Side-chain swaps at a nanobody interface

The surface covered by this nanobody is mostly helical, with a hydrophobic patch flanked by charged side chains. It belongs to a polymerase beta nucleotidyltransferase domain-containing protein from an unclassified Picosynechococcus.

Target: MTIKELLKDQERLYFYYQSALKKSQKKFEINKNHQKNSLYLAKQAAIILKEKFNASKVALFGSILDLETFTQWSDIDIAAWGLEPSETLLAMDTVQSLSDEIEINLVDINTVKSEVYQSILKNHQEI

Starting nanobody: QVQLQESGGGLVQAGGSLRLSCAASGITISNHSVAWYRQTPGKQRERIAIILIFDFITYVDSVKGRFTISRDDAKNTMYLQMNSLIPEDTAVYYCNLREFSNGKREMFWGRGTQVTVSS

Predicted complex (target, then binder):
């Protein structure tokens, strides 16, 4: 193996490293823009839930609380307290309709499974 | 039977304005969500504006500030006012009505109207 072959291998490694850095930077910017849009939509959902559906409390939970793991593919998970049972499905549909591109999952705290209820209580952010 | 009929499309120069109308029959539009979508060849249909129930209105960024969705419940008609048009707005525009009942969303569509913006 010649010195020329070793130098060419180092150039290939450097190129792959620079390409990986560019991909990582692009992914970070895409995920950060998704975070921004998701937080804006969550605030709009909370306004609707409190003002039009009489929710007493609205909170974020799930992956949106850990922005290091929140990606462009992550959903917005929202919990609501105090929804009337007869309006819960309409509230879910209304909140989902805020965006065609980002999935918004509304959970009614009164009907959620016990395991999910305990998880929400341990780690949520009121909005 | 539900029918939605768009009108007001056509050819317009960049910077110009158009007003699209969508008349509904067989259903009243009050208490329903109404929206406008558009589609360019080779792309999926995109929602650009919606009036949700309780009159919450949202737009996609590309039209925000230039387009205004509205409705006239007495005429059973929804509208899209399009100002400051650019060639990228060239598309077939569809009106949409969303009925939510019994836990299910049902969507009704117009046949579409062509909008062409020339430079």
């Amino acid at each position: 193996m010649t010195i020329k072959e070793l130098l060419k291998d180092q150039e290939r490694l450097y190129f792959y490293y620079q390409s990986a850095l560019k991909k990582s930077q692009k992914k970070f910017e895409i995920n950060k823009n998704h975070q921004k849009n998701s937080l804006y939509l969550a605030k709009q959902a909370a306004i609707i839930l409190k003002e039009k559906f009489n929710a007493s409390k609205v909170a974020l939970f799930g992956s949106i609380l850990d922005l290091e793991t929140f990606t462009q593919w992550s959903d917005i998970d929202i919990a609501a307290w105090g929804l009337e049972p007869s309006e819960t499905l309409l509230a879910m549909d209304t909140v989902q309709s805020l965006s065609d591109e980002i999935e918004i999952n509304l959970v009614d705290i009164n009907t959620v499974k016990s395991e999910v209820y305990q998880s929400i209580l341990k780690n949520h952010q009121e909005i | 039977q539900v029918q939605l009929q768009e009108s007001g499309g056509g050819l317009v120069q960049a910077g110009g304005s158009l007003r699209l109308s969508c008349a509904a029959s067989g259903i009243t539009i009050s208490n329903h969500s109404v929206a406008w979508y558009r589609q360019t060849p080779g792309k999926q249909r995109e929602r650009i504006a919606i009036i949700l129930i309780f009159d919450f209105i949202t737009y996609v960024d590309s039209v925000k500030g230039r387009f205004t969705i509205s409705r006239d419940d007495a005429k059973n008609t929804m509208y899209l006012q399009m100002n400051s048009l650019i060639p990228e707005d060239t598309a077939v525009y569809y009106c949409n009505l969303r009925e939510f009942s019994n836990g299910k969303r049902e969507m009704f569509w117009g046949r579409g109207t062509q909008v062409t913006v020339s430079s």

All structures and binding effects described here are computed, not measured. Each candidate is built from, and compared with, the best design so far, called the reference. Numbering is sequential along each chain, and residues are the binder's unless assigned to the target.

1. Incorporating F56->Y and M107->R is predicted to reduce affinity sharply. In CDR2, F56 rests on target I48; tyrosine keeps that contact, reaches target L98 and hydrogen-bonds to target Q44. Neither residue at CDR3 position 107 makes steady contact, so the contacts leave the loss unexplained.

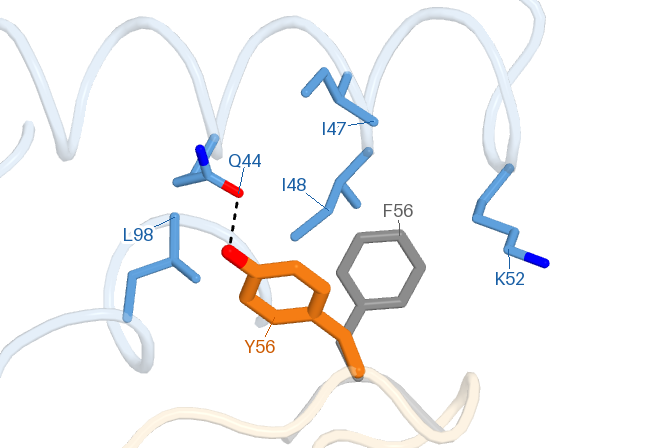
F56->Y near target Q44, I48 and L98, with the old side chain gray, the new one orange and target residues blue. Here and below, any dashes link polar atoms that lie close in one sampled model; only those that persist from model to model count as bonds in the text.

2. Should the binder carry L52->H, F54->W, F56->V and F100->N, its predicted affinity falls steeply. The original residues cover target S97 and L98, K52 and F53, I48, and L89, L90 and D93, respectively. The candidate cannot be placed reliably, perhaps because so much hydrophobic packing changes together.

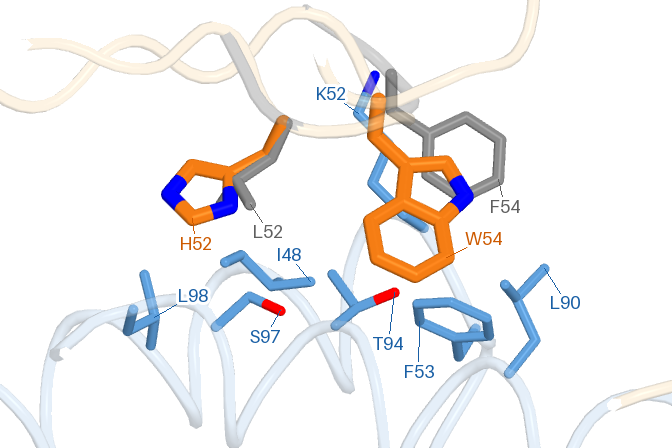
F54->W and L52->H, laid onto the reference pose, near target K52, F53, S97 and L98.

3. The variant with F100->N and G103->A, both in CDR3, is predicted to bind far less strongly than the reference. Its position on the target is uncertain. G103 only grazes target L89, so losing the F100 ring from target L89, L90 and D93 seems the likelier cause.

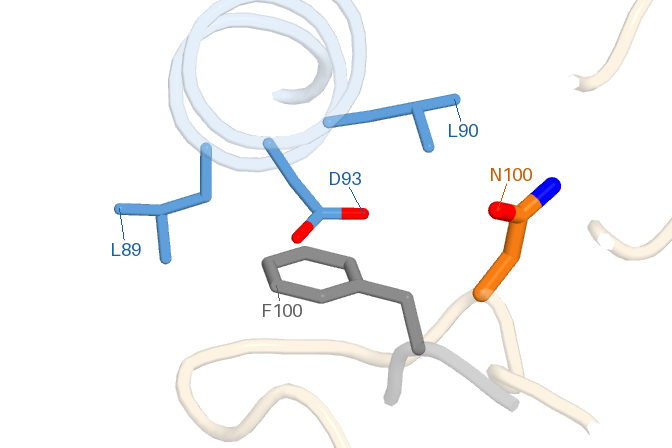
F100->N beside target L89, L90 and D93.

4. With F54->K and M107->R, predicted binding improves, and this candidate becomes the reference. In CDR2, lysine preserves the packing against target K52 and F53, adding a backbone hydrogen bond to the former and a salt bridge to target E87. R107 pairs with target D100, whereas methionine had no steady partner. Both new charges meet acidic residues, so either may contribute.

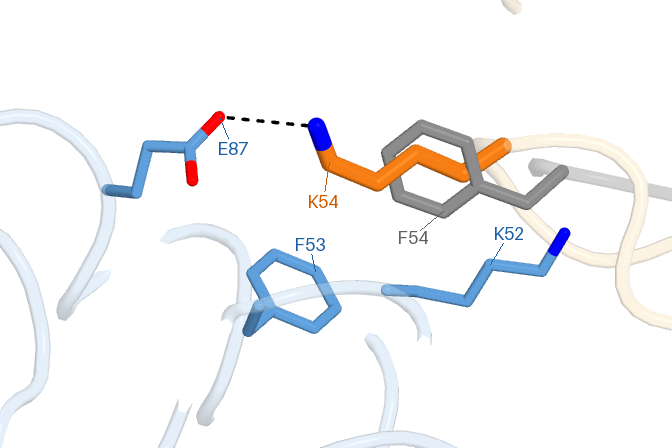
F54->K beside target K52, F53 and E87.

5. Incorporating F56->Y, R98->E, F100->Y and R105->S is expected to reduce affinity greatly. In CDR3, R98 and R105 form salt bridges with target D100 and D93, respectively. No dependable complex emerges, but reversing one charge and removing another plausibly suits this acidic surface poorly.

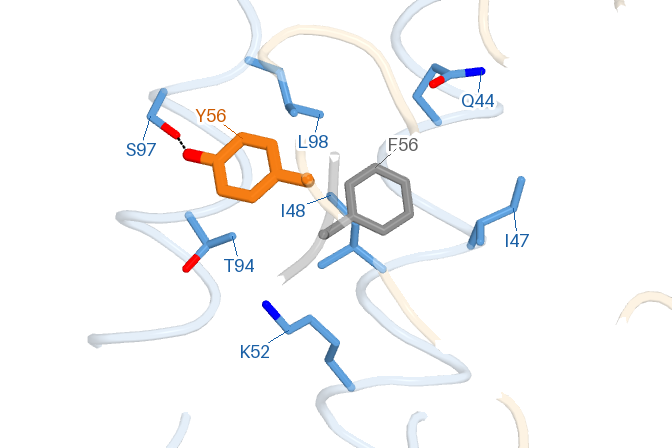
F56->Y near target I47, I48 and K52.

6. Should the binder carry I53->P and R105->K, its predicted affinity holds steady, and the reference stays. In CDR2, proline adds target T94 to isoleucine's contact with target L90. Lysine loses arginine's salt bridge to target D93, so a gain and a loss may cancel.

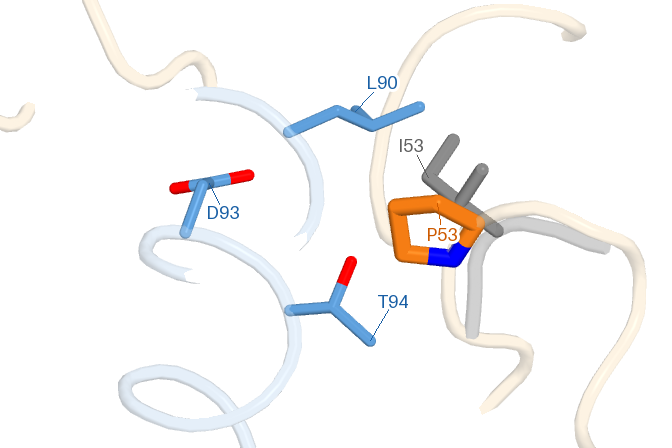
I53->P beside target L90, D93 and T94.

7. The variant with S33->T, I53->P, F56->Y and T58->I is predicted to bind more strongly than the reference, and replaces it. P53 again adds target T94, while Y56 keeps target I48 and K52 but loses I47. Position 33 in CDR1 still lacks steady contact, and position 58 in CDR2 still skims target Q44 and L98. Proline's packing may help, but no swap is isolated.

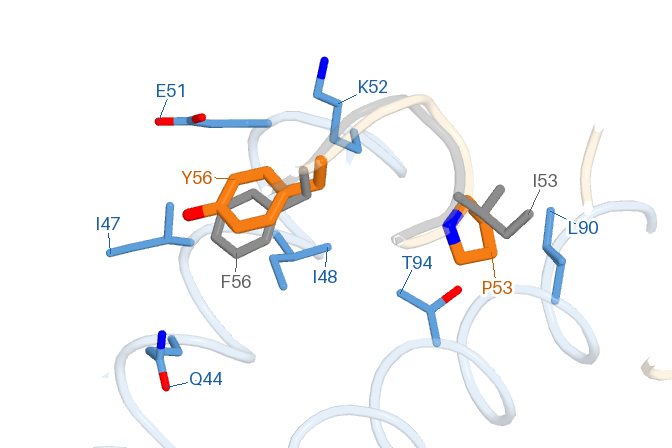
F56->Y and I53->P near target I48, K52, L90 and T94.

8. With N31->G and R98->I, computed binding holds steady, and neither swap is kept. Position 31 in CDR1 has no stable contact either way. I98 merely brushes target S97 and gives up the salt bridge to target D100, which may be dispensable because R107 also pairs there.

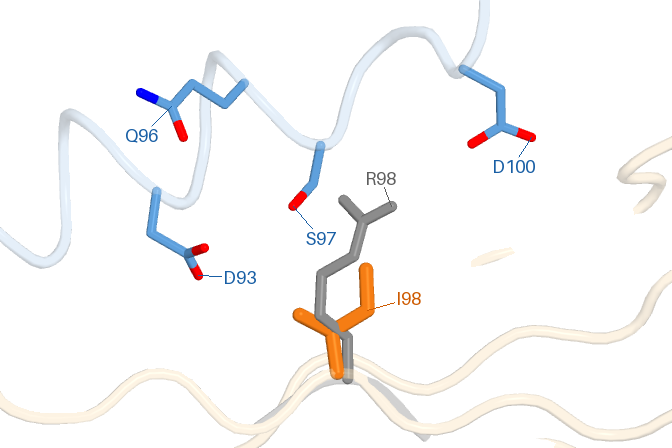
R98->I near target S97 and D100.

9. Incorporating I58->R and F100->M is predicted to reduce affinity severely. The binding geometry is unresolved. Flexible methionine may replace the flat ring poorly against target L89 and D93, or arginine may be unwelcome where I58 skims target Q44 and L98.

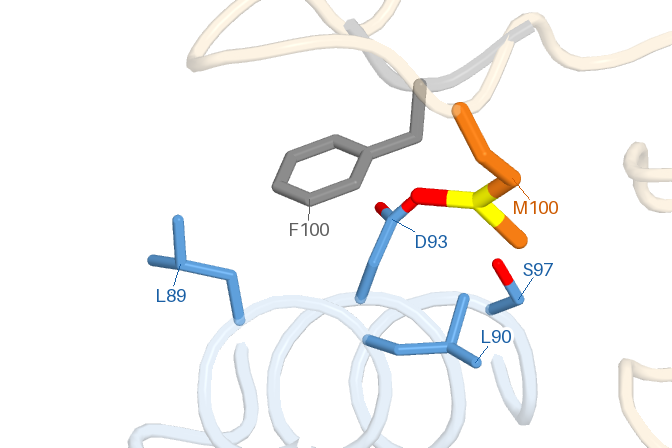
F100->M beside target L89, L90 and D93.

10. Should the binder carry I50->H, P53->Y, K54->L and R98->Y, its expected affinity falls sharply. The new contacts cannot be assigned. I50 only grazes target S97; likelier causes are tyrosine crowding proline's place on target L90 and T94, and leucine's inability to pair with target E87.

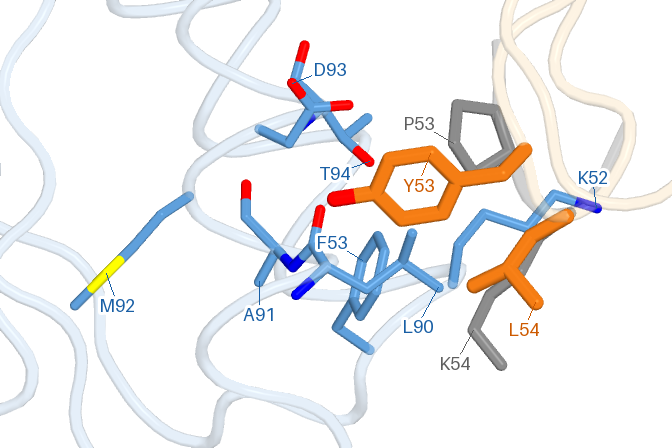
K54->L and P53->Y, laid onto the reference pose, near target K52, F53, L90 and T94.

11. The variant with L52->E, Y56->L, I58->P and F100->K is predicted to bind far more weakly than the reference. It has no trustworthy placement. Charges replace L52, against target T94 and S97, and F100, against target L89 and D93; shielding those charges from water may be costly.

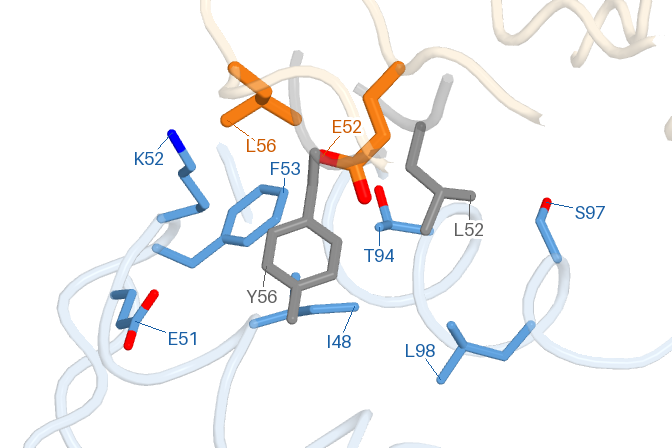
L52->E and Y56->L, laid onto the reference pose, near target I48, K52, T94 and S97.

12. With N31->G and S101->V, modelled binding holds steady, and the reference stands. Neither position, in CDR1 or CDR3, engages the target steadily before or after. F100 regains contact with target L90, without evident benefit.

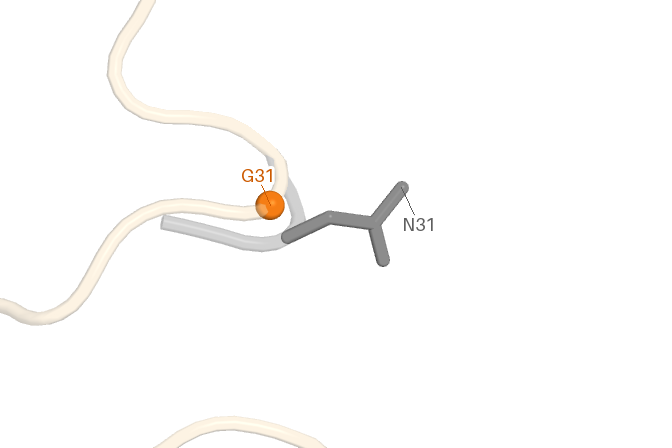
N31->G, with no target residue close enough to draw.

13. Incorporating K54->F and R98->K is predicted to reduce affinity greatly. The candidate's orientation is uncertain, but phenylalanine cannot form the salt bridge to target E87. Since position 98 keeps its charge here and tolerates isoleucine in candidate 8, suspicion falls mainly on position 54.

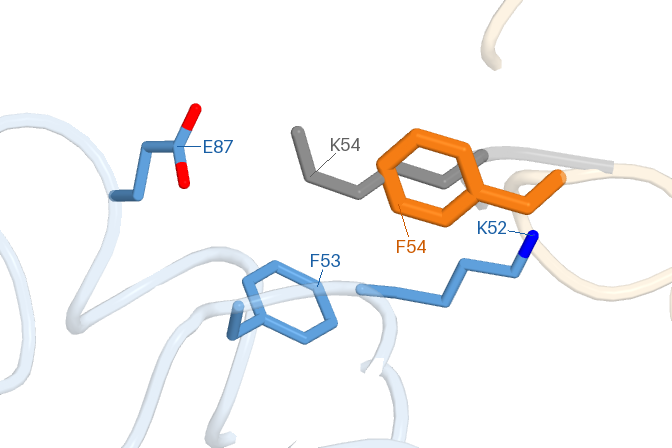
K54->F beside target K52, F53 and E87.

14. Should the binder carry L52->I and Y56->F, its computed affinity falls steeply. Isoleucine keeps target T94 but trades target S97 for I48, while F56 retains tyrosine's packing on target I48 and K52. Altered branching or the missing hydroxyl may matter, though these modest contact changes hardly explain so large a loss.

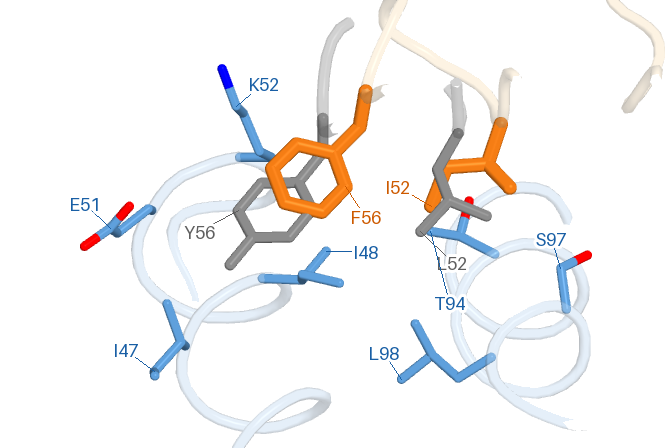
Y56->F and L52->I near target I48, K52, T94 and S97.

15. The variant with I58->Y and F100->Y is predicted to bind much less strongly than the reference. Y58 only brushes target Y40. Y100 hydrogen-bonds to target D93 and S97 but leaves target L89, while R105 loses its salt bridge and K54 its backbone hydrogen bond. The new hydroxyl at 100 may compete with R105 for target D93.

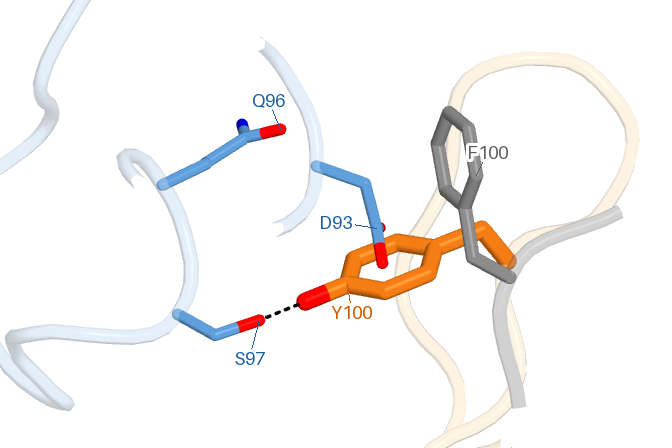
F100->Y near target D93, Q96 and S97, with the old binder laid onto the new pose.

16. With I50->L, K54->Y, R98->P and R105->L, predicted binding weakens drastically. No reliable arrangement emerges. The swaps remove the charges that pair with target E87, D100 and D93, a plausible cause, and proline may also distort CDR3.

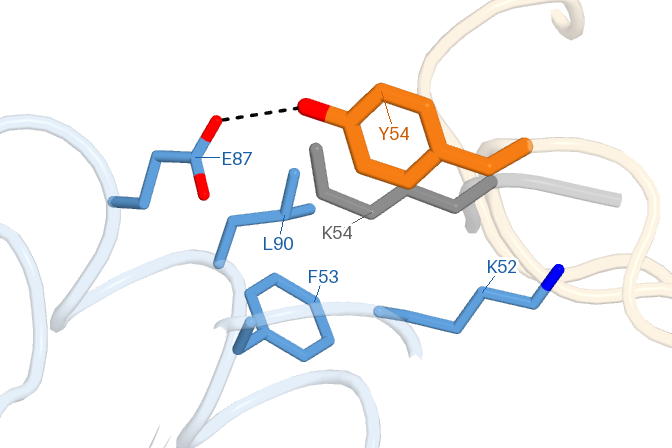
K54->Y near target K52, F53 and E87.

17. Incorporating K54->W and R105->N is expected to reduce affinity sharply. Tryptophan still lies against target K52 and F53, and asparagine just reaches target L89, but the original salt bridges to target E87 and D93 disappear. The binder shifts and R98 pairs with target D93, apparently without making up the loss.

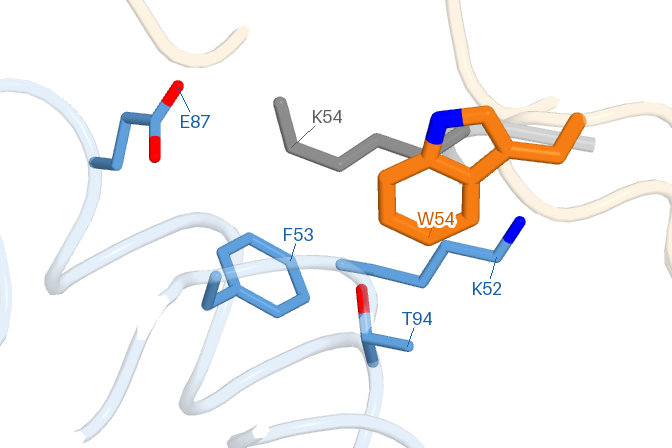
K54->W near target K52, F53, E87 and T94.

18. Should the binder carry P53->N and K54->R, its predicted affinity falls. Asparagine keeps proline's packing and adds a hydrogen bond to target T94. Arginine keeps lysine's packing and salt bridge but loses the backbone hydrogen bond to target K52. Retaining the charge may explain why this loss is milder than in other candidates that replace K54.

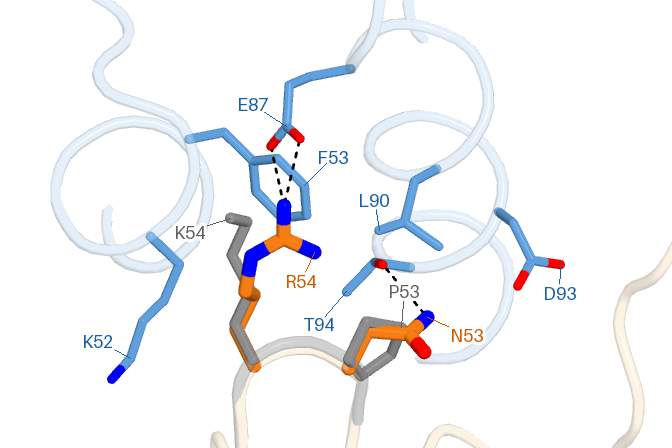
K54->R and P53->N near target K52, E87, L90 and T94.

The best design overall is candidate 7, which differs from the start by S33->T, I53->P, F54->K, F56->Y, T58->I and M107->R. It is predicted to bind far better than the starting nanobody, with moderate confidence in the modelled interface.

Final nanobody: QVQLQESGGGLVQAGGSLRLSCAASGITISNHTVAWYRQTPGKQRERIAIILPKDYIIYVDSVKGRFTISRDDAKNTMYLQMNSLIPEDTAVYYCNLREFSNGKRERFWGRGTQVTVSS

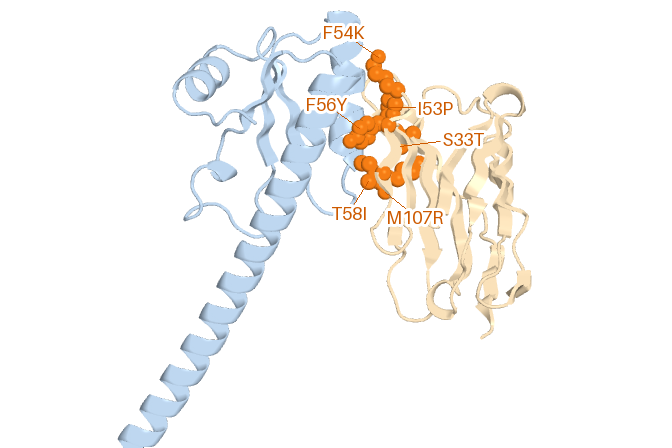
The final complex, with the target pale blue, the binder pale orange and side chains that differ from the start as orange spheres.

Against this target, the predictions favor close hydrophobic packing bordered by positive charges. In CDR2, they favor L52 against target T94 and S97, compact P53 against target L90 and T94, and aromatic Y56 against target I48 and K52. In CDR3, they favor phenylalanine at 100, over target L89 and D93. Every candidate replacing L52 or F100 fares far worse, although each also carries other swaps.

The favored charges are K54 for target E87, R105 for target D93 and R107 for target D100. Framework residues support them, with Y37 hydrogen-bonding to target D100 and R47 to the backbone of target S97 and L98. Positions 31, 98 and 101 appear more forgiving. The predictions argue against removing the charge at 54 or 105, putting polar side chains at 52 or 100, and assuming that a conservative swap or an extra hydrogen bond is harmless.